# Side-chain replacements in a minibinder against glutathione S-transferase

The target was glutathione S-transferase from Pseudomonadota.

Target sequence: MASISQKKRLENGDDYLAVNPKGQVPALLLDDGTLLTEGVAIMQYLADSVPDRQLLAPVSSLARYHTLEWLNYIATELHKGFTPLFRPDTPETLKPAVRAGLEKKLQYVDESLSDDQWICGQRFTIADAYLFTVLRWAYGVKLNMDGLTHIESYMQRVAKRPTVAAALKAEGLN

Starting binder: MTKEEKEEEKKIMKGILKMLFFEGISEASDDLIVKPVPMEWFNAKGEKVKAKKFYPSKENGLLLF

All structures and binding effects described here came from computation, and none was measured.

## The second strand and the helix

The first variant, Lys53Leu, was predicted to improve binding greatly and became the incumbent. On the binder's second strand, lysine had touched target Leu29 and shared a backbone hydrogen bond with it, whereas leucine lay against target Leu28. The backbone partner of target Ala27 also changed, from binder Tyr55 to Phe54. This suggested that the strand had slipped by one residue, so the benefit may have involved a new register as well as the pairing of two hydrophobic side chains.

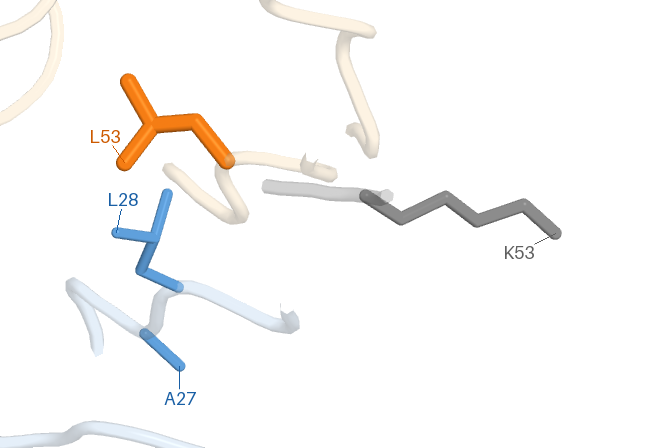
Lys53Leu near target Ala27 and Leu28, with the old binder overlaid on the new pose, the old side chain gray, the new one orange and target residues blue. Each close-up shows one of several predicted models, with close polar atoms joined by dashes; some don't hold up in repeat predictions, and the text doesn't count them.

Ala28Phe/Phe54Arg, made on that background, gave a large predicted loss. On the helix, Phe28 reached beyond target Phe86 to Thr83 and Arg87. On the strand, Arg54 kept the backbone bond to target Ala27 and the contact with Val19, but gave up the ring's packing against Leu10, Tyr16, Ala27 and Leu29. Either a charge on this largely hydrophobic patch or the bulk at position 28 could have been responsible.

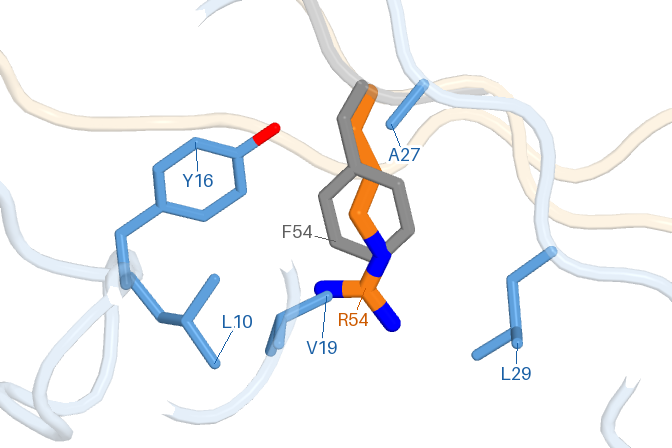
Phe54Arg with target Leu10, Tyr16, Val19, Ala27 and Leu29.

Val49Tyr left predicted binding essentially unchanged and was not kept. This second-strand valine had only grazed target Leu30 and Tyr45, and tyrosine rested on Ser49 instead. Contacts elsewhere both appeared and vanished, as might be expected when extra bulk at a peripheral position merely rearranges the fit.

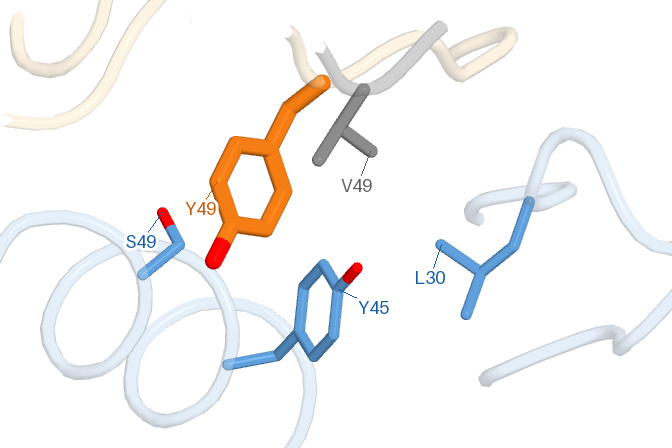
Val49Tyr beside target Leu30, Tyr45 and Ser49.

Ile12Val, in the helix, also made no appreciable difference to the prediction. Valine met the same target residues as isoleucine, Leu46 and Val50, so the shorter branched side chain apparently sufficed for this patch. The incumbent retained Ile12.

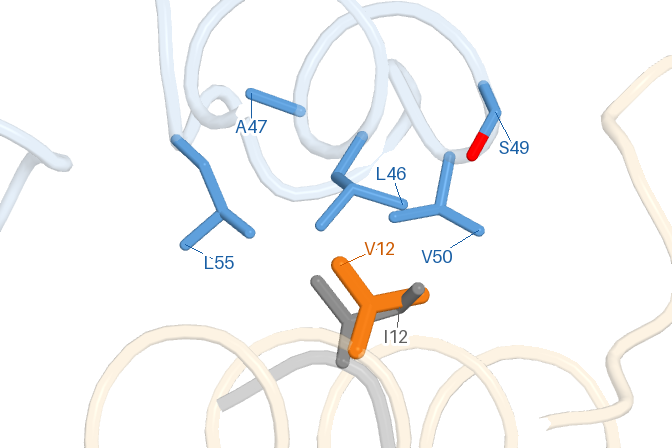
Ile12Val among target Leu46, Ala47, Ser49, Val50 and Leu55.

With Leu64Phe, predicted binding again stayed level and the incumbent stood. Leucine in the binder's C-terminal loop had touched target Phe86, while phenylalanine found no lasting partner. The original contact therefore seemed to contribute little.

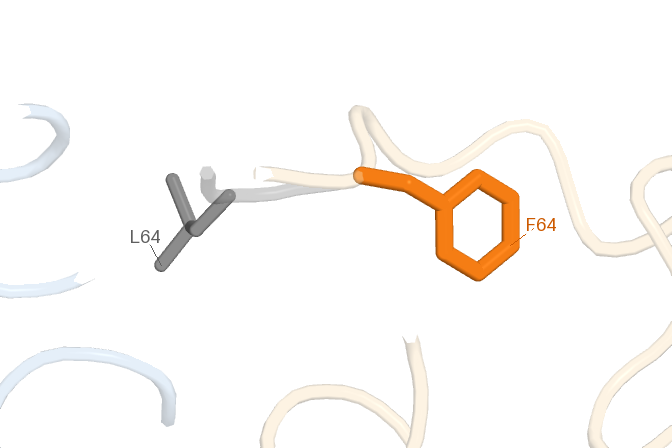
Leu64Phe, with the old binder overlaid on the new pose and no target residue near enough to be drawn.

Leu17Tyr/Lys52Leu brought neither a predicted gain nor a loss and was set aside. Tyr17 sat on the helix against target Ala129, Val164 and Ala167, just as leucine had. Leu52 preserved the strand's hydrogen bond to target Leu29. Because that bond joined two backbones, it plausibly depended little on the side chain.

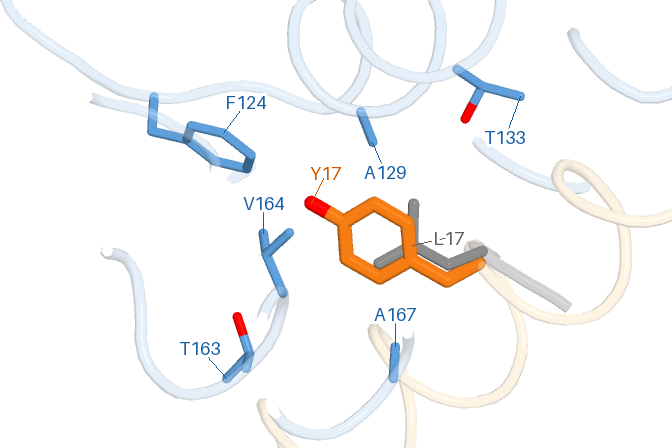
Leu17Tyr with surrounding target residues, including Ala129, Val164 and Ala167.

Glu23Ser/Phe54Gln produced a predicted gain, and both replacements joined Leu53 in the incumbent. Binder Glu23 had pressed against target Pro26, His79 and Trp137, which the smaller serine only brushed. Gln54 retained the backbone bond to target Ala27 and packed against Tyr16, Val19 and Ala27, more of the patch than arginine had covered. Binder Ser26 also acquired a hydrogen bond to the backbone of target Val25. Removing a carboxylate from close quarters may have reduced the cost of shedding water, but neither replacement was tested alone.

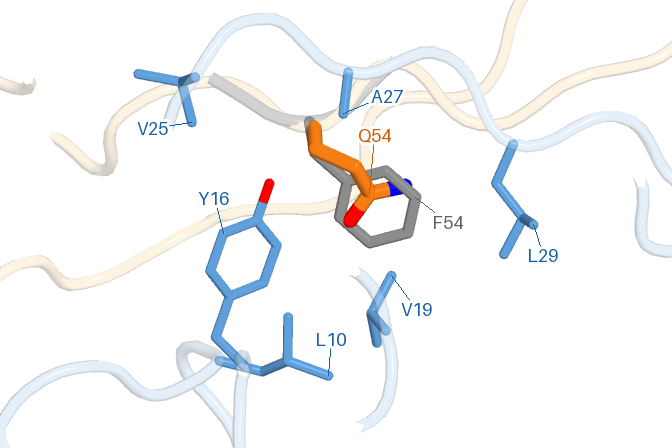
Phe54Gln with target Leu10, Tyr16, Val19, Val25, Ala27 and Leu29.

## The first strand and the C-terminal loop

Phe22Tyr/Asn43Tyr was predicted to bind about as well as the new incumbent, which stayed in place. On the helix, Phe22 had packed against target Leu173, whereas tyrosine made only glancing contact with it and Glu171. On the first strand, Asn43 had scarcely reached target Ser49, while Tyr43 spread over Tyr45, Asp48 and Ser49. The effects may have cancelled, or both may have been small.

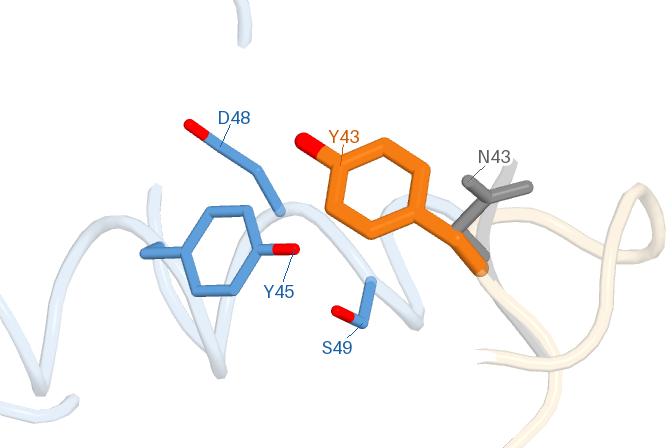
Asn43Tyr beside target Tyr45, Asp48 and Ser49.

The charge reversal Lys35Glu was neutral for predicted binding and was not carried forward. Both side chains touched target Glu11, although glutamate brought a like charge close to it, and binder Pro36 lost contact with target Leu10. The contacts did not explain why this was tolerated.

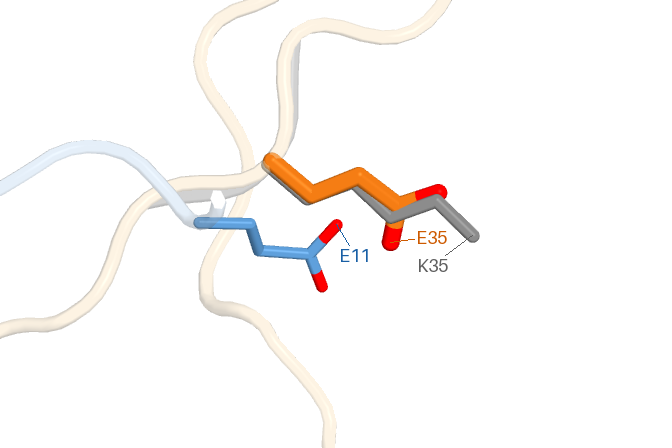
Lys35Glu next to target Glu11.

Ile33Asp/Phe65Ile was predicted to impair binding. First-strand Ile33 had lain against target Arg9 and Glu11, and aspartate exchanged that packing for a salt bridge to Arg9. At the binder's C-terminus, Ile65 still met target Phe86 and Trp137 but lost Gly140, Val141 and a backbone hydrogen bond to Arg136. The new ion pair seemingly could not make up for reduced packing, though the cost could not be assigned to either site.

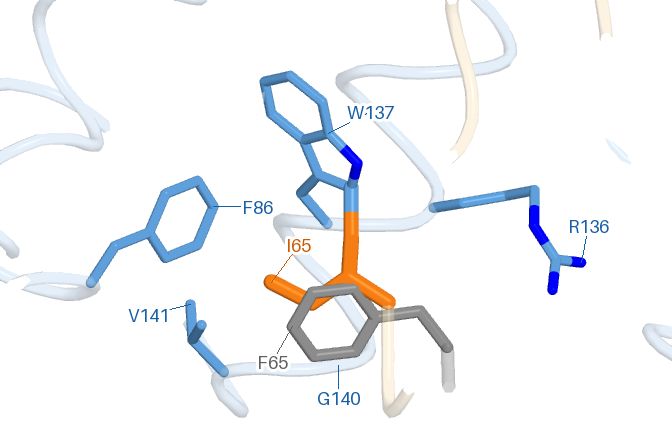
Phe65Ile with target Phe86, Arg136, Trp137, Gly140 and Val141.

A large predicted loss followed Ala28Glu/Leu32Trp. Glu28 touched target Phe86 as alanine had, now placing a charge by the ring. Leu32 had tied the first strand to target Lys7 and Arg9 through backbone hydrogen bonds. Tryptophan added contacts with target Gly23 and Val25 but lost those bonds, and the salt bridge from binder Asp30 to target Arg87 also disappeared. Disrupted strand pairing was a plausible cause, although Glu28 may have contributed.

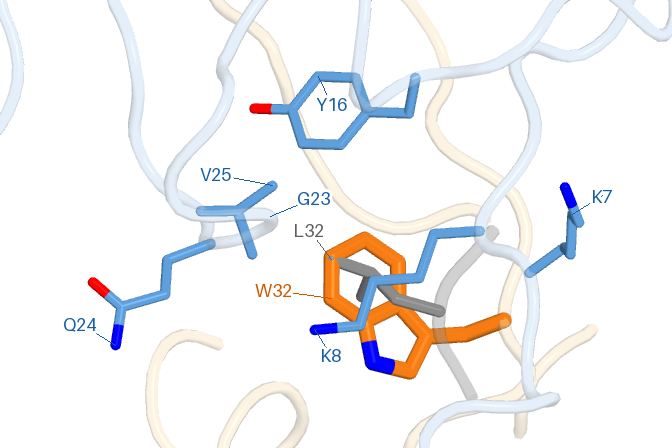
Leu32Trp among target Lys7, Lys8, Tyr16, Gly23, Gln24 and Val25.

## The helix near target Glu171 and the strand side chains

Lys18Val/Leu53Gly was predicted to impair binding severely. Val18 still touched target Glu171 but could not form lysine's salt bridge, and Gly53 had no side chain to set against target Leu28. The binder shifted, with its Phe21 losing target Phe132 and Glu171 and its Phe22 losing Leu173. Glycine tends to destabilize strands, so a looser second strand may have compounded the missing contacts.

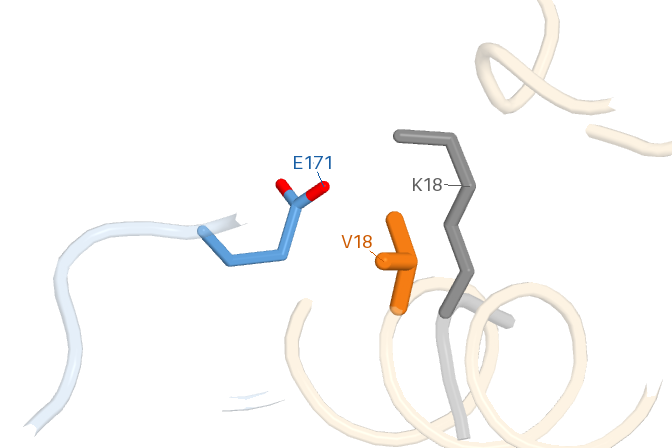
Lys18Val next to target Glu171.

Glu8Asn/Phe22Arg was predicted to improve binding, and the pair entered the incumbent. Early in the helix, Glu8 had rested on target Val50, while asparagine only skimmed Ser49 and Val50. Arg22 traded phenylalanine's contact with target Leu173 for packing and a salt bridge with Glu171, already the partner of binder Lys18. Binder Glu27 gained a hydrogen bond to target His79, although Ser26 lost its bond to target Val25. The added charge pairing was an attractive explanation, but its effect was not separated from that of Asn8.

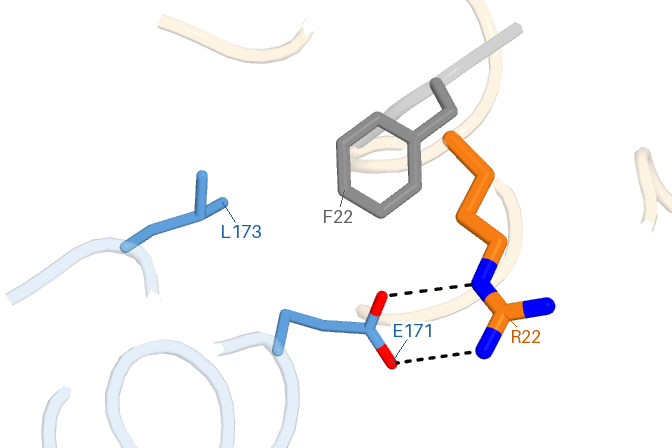
Phe22Arg with target Glu171 and Leu173.

For Ile33Met/Leu53Ile, the result was a predicted loss against that incumbent. Met33 kept contact with target Glu11 but not Arg9, while Ile53 met target Leu28 as leucine had. The salt bridge between binder Lys18 and target Glu171 was also lost. Position 33 may have preferred a β-branched hydrophobic residue, which suits a strand, though the altered shape at position 53 could also have mattered.

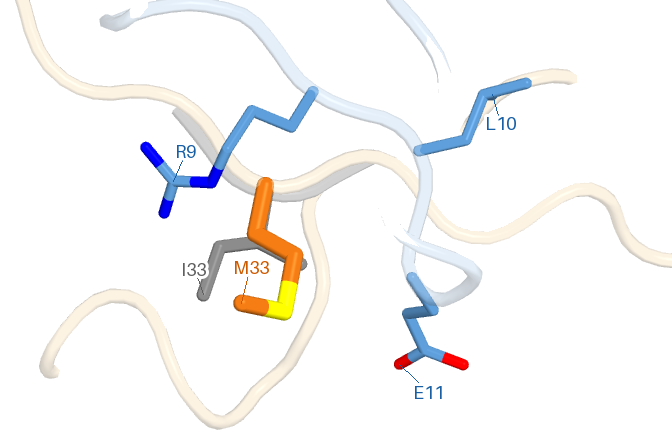
Ile33Met beside target Arg9, Leu10 and Glu11.

Phe21Val/Ile33Glu led to a large predicted loss. From the helix, Phe21 had spanned target Phe132, Ala167, Leu168, Glu171 and Leu173, of which valine reached only Leu173. Glu33 lost the packing against target Arg9 and set a negative charge near Glu11, and binder Leu32 lost its backbone bond to target Lys7. An underfilled hydrophobic pocket and a disturbed first strand were both credible contributors.

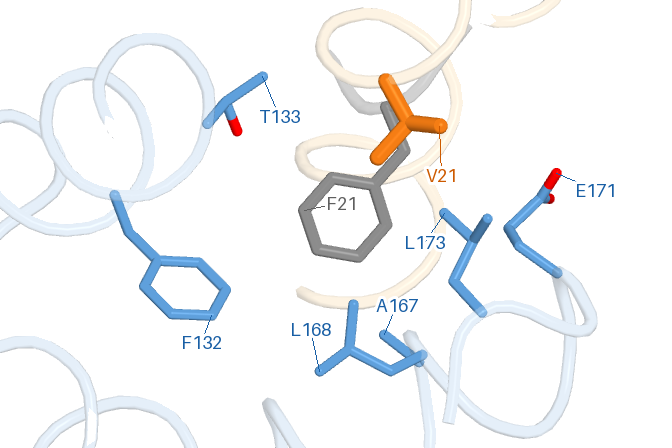
Phe21Val among target Phe132, Thr133, Ala167, Leu168, Glu171 and Leu173.

Gly24Pro/Met39Leu was predicted to impair binding, leaving the incumbent unchanged. Pro24 made fuller contact with target Phe86 and Trp137 than glycine had, and first-strand Leu39 preserved methionine's contact with target Leu46. Binder Arg22, however, no longer packed against target Glu171. Proline lacks the amide hydrogen used in helical hydrogen bonding, so it may have strained the helix, although a cost from Leu39 could not be excluded.

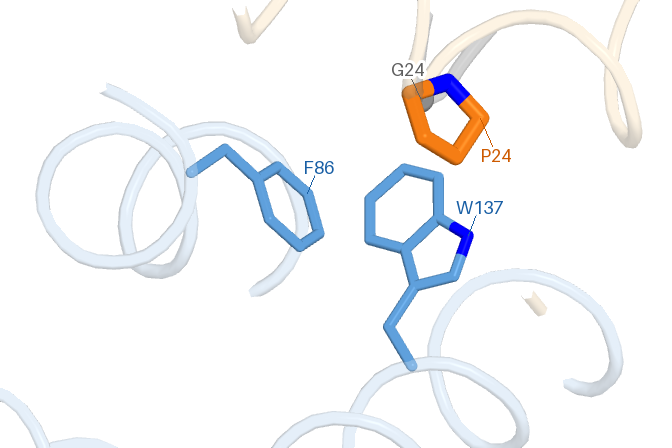
Gly24Pro beside target Phe86 and Trp137.

## The whole interface

The best design overall carried Glu8Asn/Phe22Arg/Glu23Ser/Lys53Leu/Phe54Gln and showed a large predicted gain over the starting binder.

Final binder: MTKEEKENEKKIMKGILKMLFRSGISEASDDLIVKPVPMEWFNAKGEKVKAKLQYPSKENGLLLF

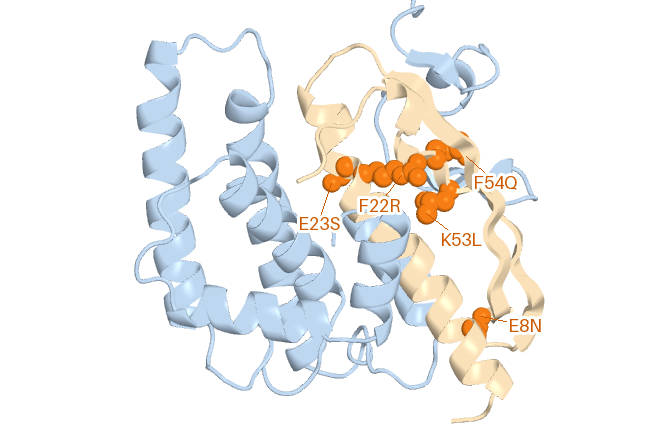
The final complex, with the target pale blue, the binder pale orange and side chains that differ from the start as orange spheres.

The predictions favored a binder that paired two strands with the target's backbone and laid a largely hydrophobic helix face against its helices. Binder Leu32 and Val34 hydrogen-bonded along target Lys7, Arg9 and Glu11, while binder positions 50, 52 and 54 paired with target Asp31, Leu29 and Ala27. The clearest side-chain preference was for leucine at position 53, against target Leu28, the only gain traced to a single replacement.

Evidence from paired replacements favored large aromatic residues at binder positions 21 and 65, leucine at 32 and isoleucine at 33. It also favored positive charges at 18 and 22 facing target Glu171, small residues at 23 and 28, and an uncharged side chain at 54 able to cover target Tyr16, Val19 and Ala27. Binder positions 12, 17, 35, 43, 49, 52 and 64 tolerated the alternatives tried without predicted benefit.

The changes to avoid, each seen only alongside another replacement, were proline at binder position 24, glycine or isoleucine at 53, arginine at 54, smaller side chains at 21 or 65, valine at 18, acids or methionine at 33, and added bulk at 28 or 32. Extra side-chain contact was not enough for a predicted gain, and the variants that gave up first-strand backbone bonds were among the least favored.